# Design review of an antibody Fv against an ArsR family regulator

The site on this ArsR family transcriptional regulator, from an Armatimonadota bacterium, posed a problem of mixed charge. Arginines and a lysine ran along its strands and loops, glutamates lay close beside them, and little of the surface was conventionally hydrophobic. A binder had to accommodate both signs of charge while making up for the water it displaced from long, flexible side chains.

Target sequence: MDDASLLKIAKAIADPTRYALLKAIAQREEISCGQLAELFPIAQATVSHHLSQLVDAGLVQMRKHRQHHYFRLRRETVEQFGQNLMESLGGNKEPVTTP

Starting Fv: VH: QVQLQQWGAGLLKPSETLSLTCAVYGVSVDDDYSYWIRQPPGKGLEWIGEIDGSGNTDYNPSLKSRVTISVDTSKNQFSLKLSSVTAADTAVYYCARLGDDIDSGSFNALDIWGQGTMVTVSS VL: DIQMTQSPSSLSASVGDRVTITCRASQSIRRYLNWYQQKPGKAPKLLIYAASKLQSGVPSRFSGSGSGTDFTLTISSLQPEDFATYYCQQSYDTLLTFGQGTKLEIK

In silico complex, binder last:
């Protein structure tokens, strides 16, 4: 991923409330917005606002079923973010060497 | 009872665009994901991609540059286009969806399948 | 990509036999593992989801177990209609992947 995508993900997780929501999502297969609002002392509209930012950053996938929205972690995004952060700041792959 | 029926041209020449449509009966395409999956003759299953009712897509990285999945909520249909086909794209193509059960849906268990369309790309 | 490896690729068995098919993931997928049955000329049919949960309408002779990387599908007493190809599928990440399949043939 490029630096812009890397920074977008970093900004999305930098908020203490959004990171706590992300951790709660990661602990389950899937969780609804209403279920998340039950776990935190914040209004459901506030939860929805944070979730849209996590979806926009590609950290969370949303599934609509009837009147409910369910959220799950995009595990590949988290893995790519960690790997690309290390590559961007330090380079962790051996260069191709000619014999 | 949820059912899928699919159609499209089954014989293509190299470089043409594969175009398939899947009609959804018994539930709204607005709910849950809709999927395209293919199976080359005598071989296993390959996920092509998925789309939700709002048009958000995810594609197999190996096909992403050539694939477009679309949804038409007014007709309750979704479609697949695969451009620049070659003989390697010869396969049975299936549309699929999650069932109505929330729990199996959370595991992306593909409960509902179309009948399949054999697509042959001539050499 | 998460690779799913099934074994055996094929096996022969008799009606009444207990059959076990295995599926191994290249990394932990927790319980995000589904099993399908496919007969020639037909679409796959969902049998098991979440590693061990039996899909509605599937006979109780089918069962699934495992978590992490190693999973099994068991048919406790094979019936004539169970001769088919079986696939595992992971959904731990967005890129869904299937095993290569296990063909179950009549002995």
């Amino acid at each position: 991923m490029d630096d812009a995508s890397l920074l977008k993900i970093a900004k999305a997780i930098a908020d203490p409330t959004r990171y706590a929501l992300l951790k709660a999502i990661a602990q389950r297969e899937e969780i609804s917005c209403g279920q998340l609002a039950e776990l935190f002392p914040i209004a459901q509209a506030t939860v929805s606002h944070h979730l849209s930012q996590l979806v926009d950053a590609g950290l969370v996938q949303m599934r609509k079923h009837r009147q409910h929205h369910y959220f799950r972690l995009r595990r590949e995004t988290v893995e790519q973010f960690g790997q690309n952060l290390m590559e961007s700041l330090g380079g962790n792959k051996e260069p191709v060497t000619t014999p | 009872q949820v059912q899928l029926q699919q159609w499209g041209a089954g014989l293509l020449k190299p470089s043409e665009t594969l175009s398939l449509t899947c009609a959804v009966y018994g539930v709204s395409v607005d709910d849950d994901y809709s999927y395209w999956i293919r199976q080359p003759p005598g071989k296993g299953l390959e996920w092509i991609g998925e789309i939700d009712g709002s048009g958000n897509t995810d594609y197999n990285p190996s096909l992403k540059s050539r694939v477009t999945i679309s949804v038409d909520t007014s007709k309750n249909q979704f479609s697949l286009k695969l451009s620049s086909v070659t003989a390697a794209d010869t396969a049975v193509y299936y549309c699929a969806r999650l069932g109505d059960d929330i729990d199996s849906g959370s595991f992306n268990a593909l409960d509902i399948w179309g009948q399949g369309t054999m697509v042959t790309v001539s050499s | 990509d998460i690779q799913m490896t099934q074994s055996p690729s094929s096996l022969s068995a008799s009606v009444g036999d207990r059959v076990t098919i295995t599926c191994r993931a290249s990394q932990s997928i927790r319980r995000y593992l589904n099993w399908y049955q496919q007969k020639p000329g037909k679409a796959p049919k969902l049998l098991i989801y979440a590693a061990s949960k039996l899909q509605s309408g599937v006979p109780s002779r089918f069962s699934g177990s495992g978590s992490g990387t190693d999973f099994t599908l068991t048919i406790s007493s094979l019936q004539p209609e169970d001769f088919a190809t079986y696939y595992c599928q992971q959904s731990y990440d967005t890129l869904l992947t299937f095993g290569q399949g296990t063909k179950l043939e009549i002995k």

All structures and binding effects here were computed, not measured, and experiments might show something different. HC and LC mark the binder's heavy and light chains, numbered sequentially and not by an antibody scheme. Each design was made from, and compared with, the best one up to that point, called the incumbent.

In the starting model, acidic HC residues faced the target's basic R63, K64, R66 and R74. HC Y33 lay against target Q61 and R63 and hydrogen bonded to the backbone of target M62, while HC E50 bonded to target Q61. The LC covered a more mixed patch that included target E29, R74, R75 and E76.

## Design 1: HC G105I

HC G105, in CDR-H3, hydrogen bonded to target R72 through its backbone. With isoleucine in its place, predicted affinity was lower, and the starting Fv remained the incumbent.

The new side chain rested against target R63, and HC D31 picked up contact with target R66, but the bond to target R72 was gone. A branched side chain may have pushed the loop out of a conformation that glycine adopted easily.

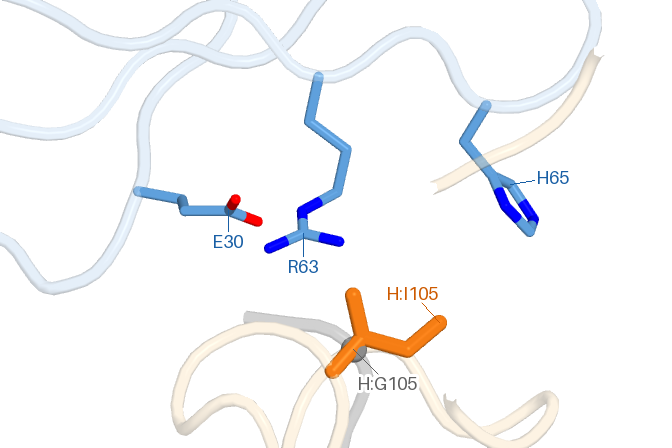
HC G105I is shown near target E30, R63 and H65, with the old side chain in gray, the new one in orange and target residues in blue. Each close-up shows one of several predicted models, with close polar atoms joined by dashes; the text goes by what most predictions agree on, which may be fewer bonds.

## Design 2: HC D100F

This mutation put phenylalanine in place of HC D100, a CDR-H3 aspartate that formed a salt bridge with target R66. The calculation strongly disfavored it, and it was dropped.

The variant could not be placed reliably on the target, so its contacts were unknown. A plausible cause was that the ring removed the arginine's countercharge while adding bulk in a polar region.

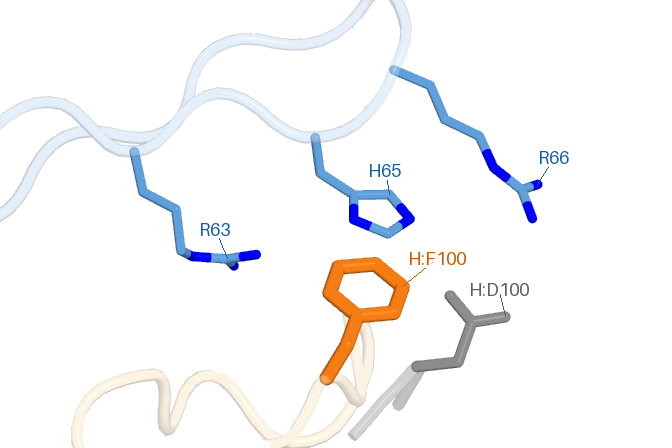
HC D100F is shown with target R63, H65 and R66.

## Design 3: LC T94Y

LC T94, in CDR-L3, hydrogen bonded to target R74 and E76, and its backbone also bonded to that glutamate. Changing it to tyrosine was predicted to destabilize the complex greatly, so threonine stayed.

No dependable binding geometry emerged. Both residues carry a hydroxyl, but tyrosine holds it much farther from the backbone, probably too far to serve the same partners without displacing the loop.

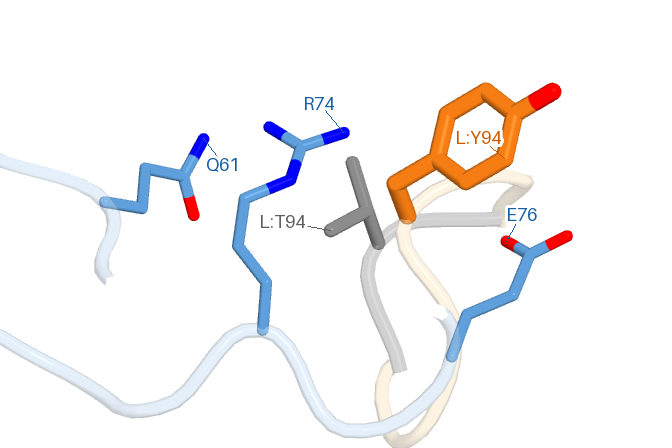
LC T94Y appears alongside target Q61, R74 and E76.

## Design 4: HC D100E

HC D100, the CDR-H3 partner of target R66, was lengthened by a methylene to glutamate. Predicted affinity was essentially unchanged, and the incumbent stood.

Glutamate formed the same salt bridge. Set beside the phenylalanine result, this suggested that an acidic group mattered more here than its exact reach, perhaps because the flexible arginine could adjust to either length.

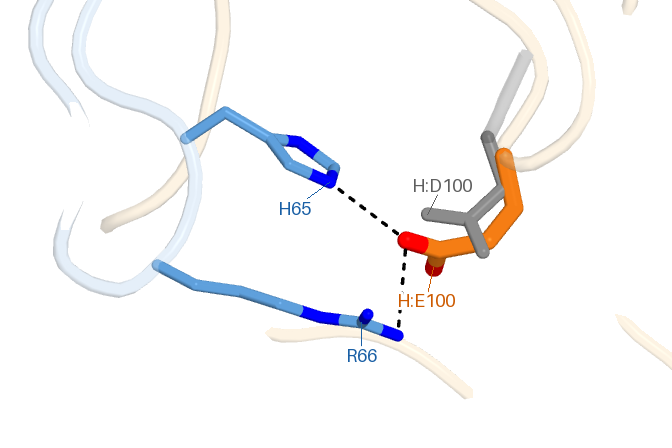
HC D100E is drawn with target H65 and R66.

## Design 5: LC Y32F

LC Y32, in CDR-L1, lay against target E29, and mutation to phenylalanine removed only its hydroxyl. This was expected to reduce affinity sharply and was not kept.

The model gave no trustworthy arrangement of the complex. The hydroxyl may have helped the ring sit among charged neighbors, but the starting contacts did not explain so large a loss.

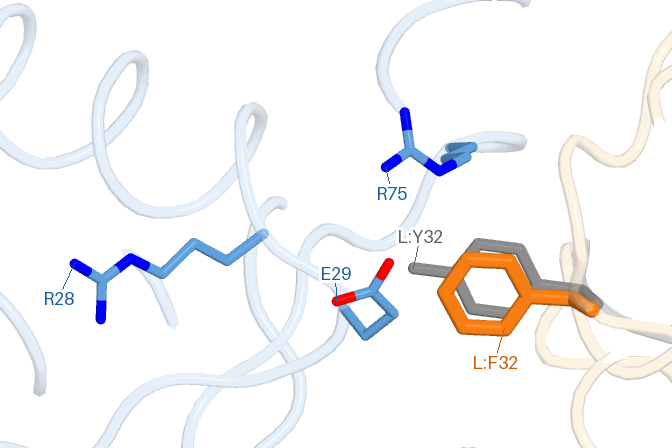
LC Y32F is laid onto the earlier design's pose, beside target R28, E29 and R75.

## Design 6: HC D31S

Serine replaced HC D31, a CDR-H1 residue that formed a salt bridge with target K64, leaned on target H65 and hydrogen bonded to the backbone of target R66. Predicted affinity was far lower, and the aspartate was retained.

How this variant would sit on the target was unresolved. Being shorter and neutral, serine could not supply the salt bridge and probably could not reach the target backbone as the carboxylate had.

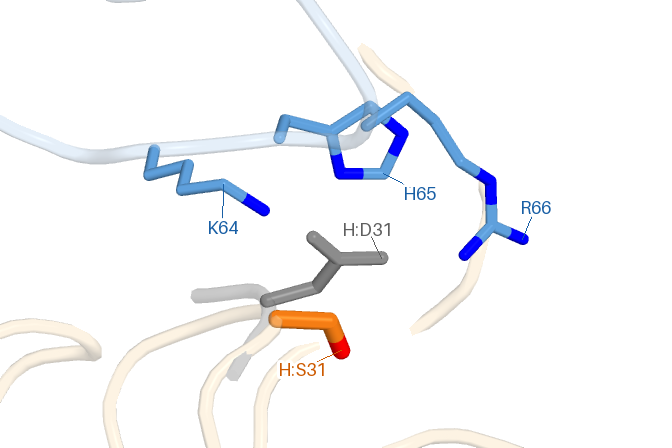
HC D31S is overlaid on the earlier design's pose, with target K64, H65 and R66.

## Design 7: LC Y92Q

LC Y92, whose ring in CDR-L3 rested on target R75, became glutamine. The calculation neither favored nor disfavored the mutation, leaving the incumbent in place.

Glutamine only grazed target R75 and E76. Elsewhere, LC R30 gained contact with target R75, LC D93 came near the like charge of target E79, and HC D31 lost its packing against target H65. These shifts may have offset one another, and the ring itself appeared dispensable.

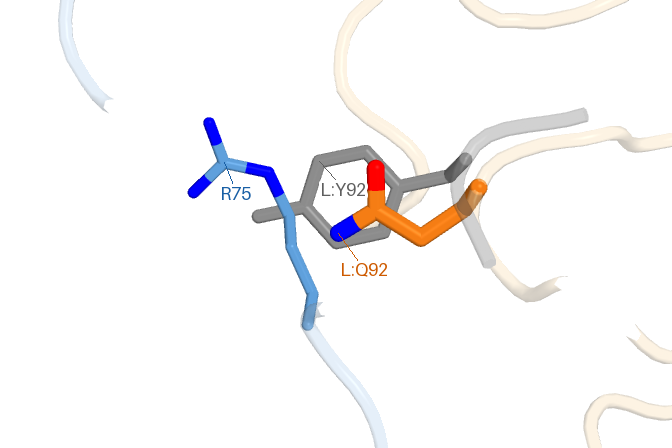
LC Y92Q is shown next to target R75.

## Design 8: HC G105L

Leucine was introduced at HC G105, the CDR-H3 glycine whose backbone bonded to target R72. The mutation was predicted to destabilize the complex severely and was discarded.

The modelled placement was too uncertain to read for contacts. Leucine branches farther from the backbone than isoleucine, yet both were disfavored, which pointed to added bulk or lost glycine flexibility as the shared difficulty.

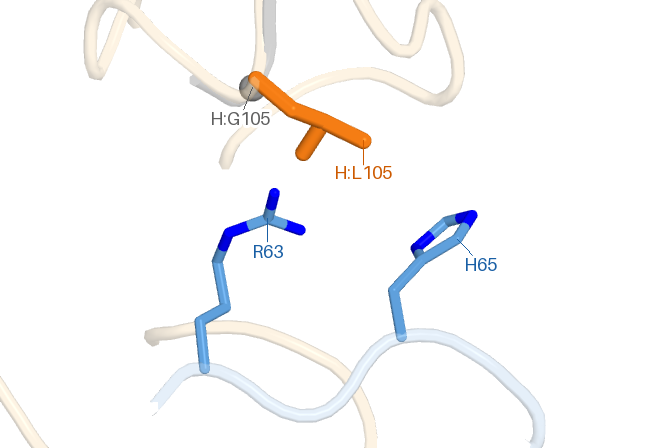
HC G105L appears with target R63 and H65.

## Design 9: LC Y32E

Glutamate took the place of LC Y32, the CDR-L1 ring lying against target E29. Predicted affinity fell far below the incumbent's, and tyrosine stayed.

The calculation did not settle on a credible complex. Repulsion from target E29 may have contributed, although it could not account for the result with neutral phenylalanine. Together, the two variants suggested that the position needed both ring and hydroxyl.

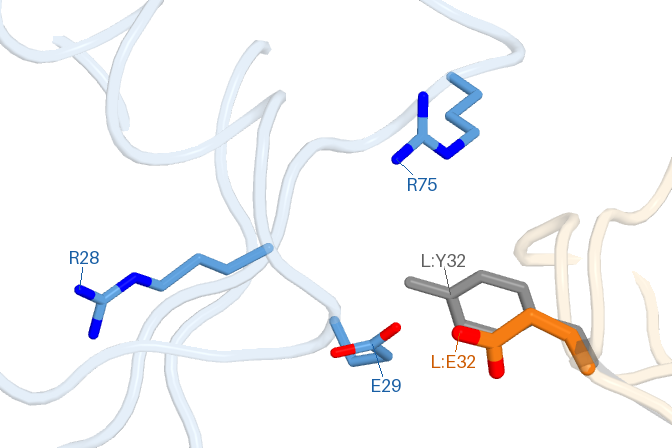
LC Y32E is superimposed on the earlier design's pose, near target R28, E29 and R75.

## Design 10: HC L98M

HC L98, near the base of CDR-H3, made only glancing contact with target R63. Its mutation to methionine was expected to enhance affinity, and this design became the incumbent.

Methionine settled against target R63. Its longer, unbranched side chain probably reached a surface that leucine could not. Although arginine is charged, its methylenes and flat guanidinium face can support packing while its edge forms a salt bridge, as target R63 did with HC D32.

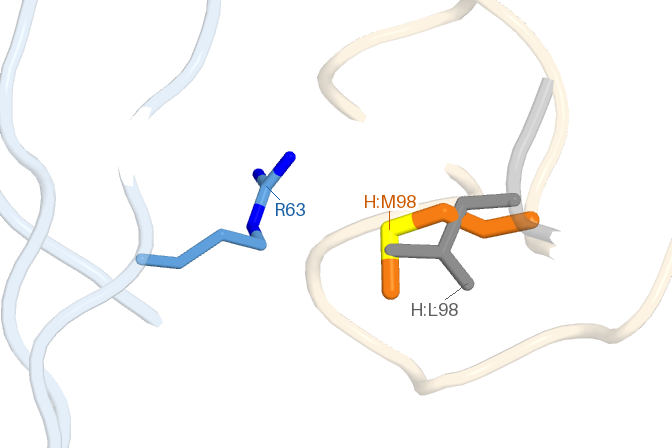
HC L98M is drawn beside target R63.

## Design 11: HC D100F

With HC M98 now present, phenylalanine was again substituted for HC D100, which still paired with target R66. The mutation was heavily disfavored by the calculation, and the HC L98M design remained the incumbent.

As before, no reliable bound structure resulted. The added packing nearby in CDR-H3 apparently did not compensate for exchanging an acid for a bulky neutral ring.

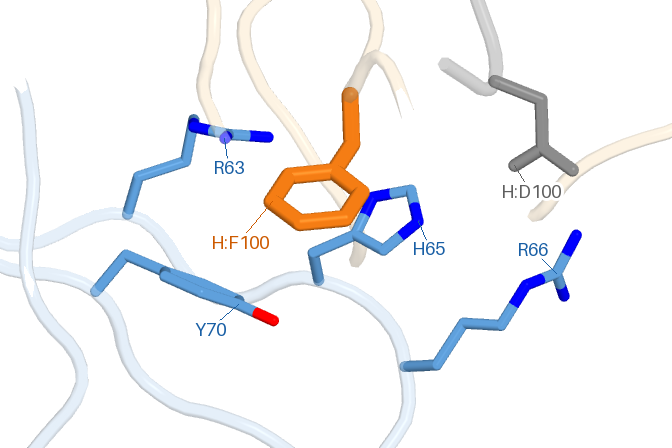
HC D100F is laid onto the earlier design's pose, among target R63, H65, R66 and Y70.

## Design 12: HC F107M

HC F107, a CDR-H3 residue in contact with target E29, was changed to methionine. Predicted affinity was much lower, so phenylalanine was kept.

The variant's position on the target remained uncertain. Methionine preserved hydrophobic character but gave up a broad, rigid face, which may have been needed to cover the target surface or to brace the loop.

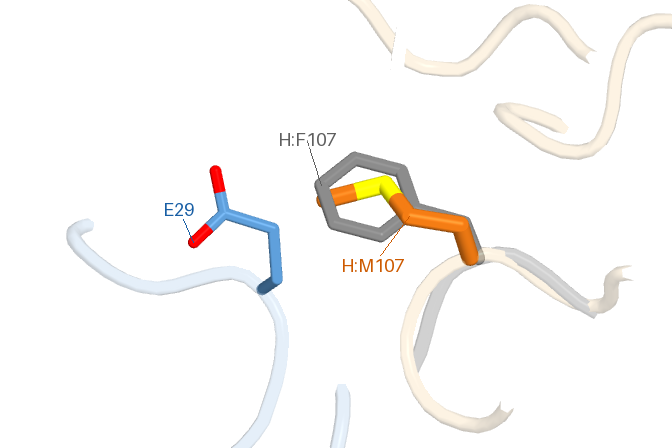
HC F107M is overlaid on the earlier design's pose, with target E29.

## Design 13: LC D93H

LC D93, in CDR-L3, touched target E76, with their negative charges close together. Histidine at this position was predicted to stabilize the complex, and the mutation joined HC L98M in a new incumbent.

The ring fitted against target R75, E76 and E79 on a helix and hydrogen bonded to target E79. Relief of repulsion and the added contacts probably both helped, though this mutation could not separate them. Neither effect required the histidine to be positively charged.

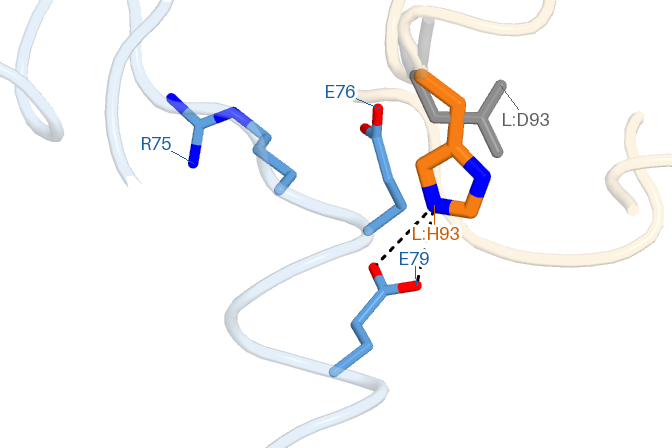
LC D93H is shown with target R75, E76 and E79.

## Design 14: HC N108R

HC N108, in CDR-H3, had hydrogen bonded to target R72 in the starting model but only brushed it in the incumbent. Mutation to arginine was favored by the calculation and was carried forward with HC L98M+LC D93H.

The new arginine lay against target R72 despite their like charges, and HC D32 gained packing against target R63. Guanidinium groups can stack, especially when nearby acids offset their charge. Such an interaction, or the closer fit at target R63, may have outweighed the repulsion, but the contacts alone did not settle the cause.

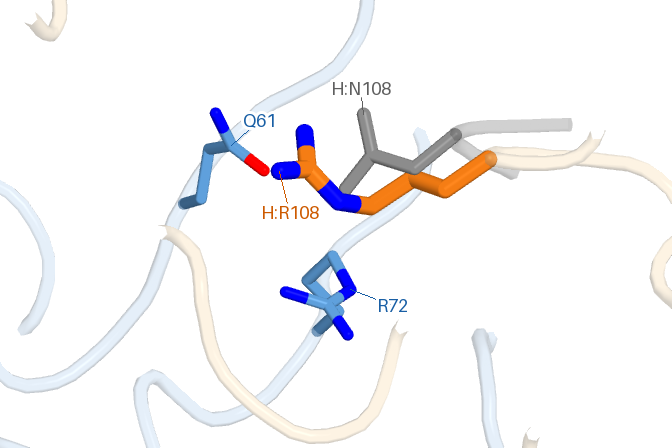
HC N108R appears beside target Q61 and R72.

## Design 15: LC S91T

LC S91, in CDR-L3, hydrogen bonded to target R72 through its backbone in the incumbent. Replacing it with threonine left predicted affinity about the same, and serine was retained.

The backbone bond persisted. Because that contact did not involve the side chain, the extra methyl group probably had little to add or disturb.

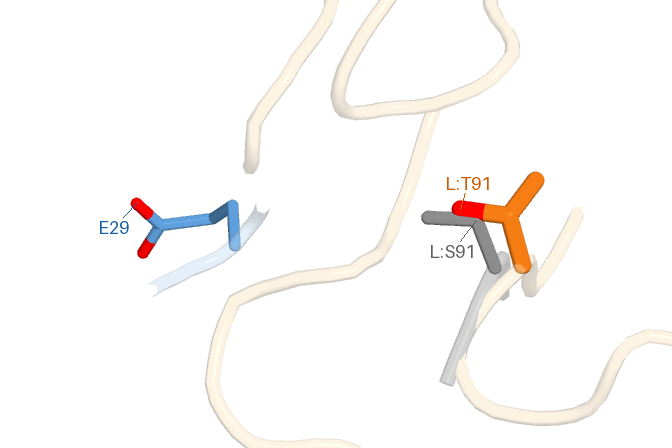
LC S91T is drawn with target E29.

## HC L98M+HC N108R+LC D93H

Design 14 was the best overall. Its predicted affinity was far higher than that of the starting Fv, and its interface was modelled with confidence.

Final Fv: VH: QVQLQQWGAGLLKPSETLSLTCAVYGVSVDDDYSYWIRQPPGKGLEWIGEIDGSGNTDYNPSLKSRVTISVDTSKNQFSLKLSSVTAADTAVYYCARMGDDIDSGSFRALDIWGQGTMVTVSS VL: DIQMTQSPSSLSASVGDRVTITCRASQSIRRYLNWYQQKPGKAPKLLIYAASKLQSGVPSRFSGSGSGTDFTLTISSLQPEDFATYYCQQSYHTLLTFGQGTKLEIK

Several unmutated residues also had different contacts than at the start. HC D30 formed a salt bridge with target K64, and HC F107 now lay against target E30, R63 and R72. Hydrogen bonds linked LC Q27 to target E79, LC R30 to the backbone of target A26, and LC Y32 to target R75, the last hinting at a role for the tyrosine hydroxyl. HC D100, I102, G105 and S106 no longer showed their starting contacts, so the lessons at HC D100 and G105 rested on the earlier models.

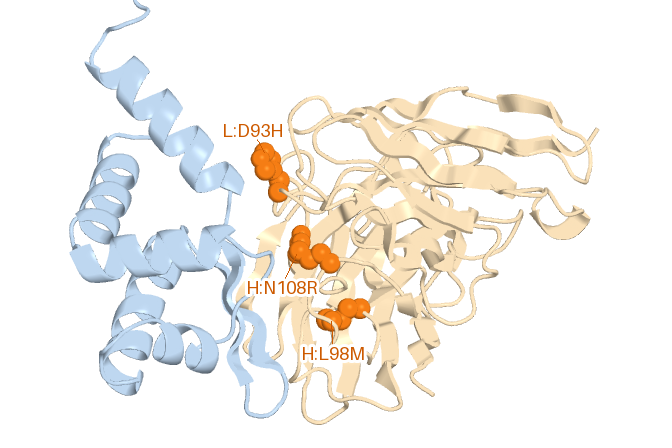
The whole final complex is shown with the target in pale blue, the binder in pale orange and the side chains that differ from the start as orange spheres.

## What the predictions favored at this site

The predictions favored acids facing the target's basic residues: HC D30 and D31 at target K64, HC D32 at target R63, and HC D58 at target R74. Of these, only HC D31 was tested by mutation. At HC position 100, aspartate and glutamate served about equally.

They also favored side chains that lay along the target's arginines, with methionine at HC position 98 against target R63 and arginine at HC position 108 against target R72. Opposite target E76 and E79, histidine was preferred to an acid at LC position 93. Like charges therefore had to be judged together with the packing they brought.

The remaining preferences were for an aromatic ring at HC F107, an intact tyrosine at LC Y32 and a short hydroxyl side chain at LC T94, while LC S91 and Y92 each tolerated the polar substitution tried. The changes to avoid, by these predictions, were removing the acid at HC D31 or D100, adding bulk at HC G105 or LC T94, and treating look-alike replacements for LC Y32 or HC F107 as harmless.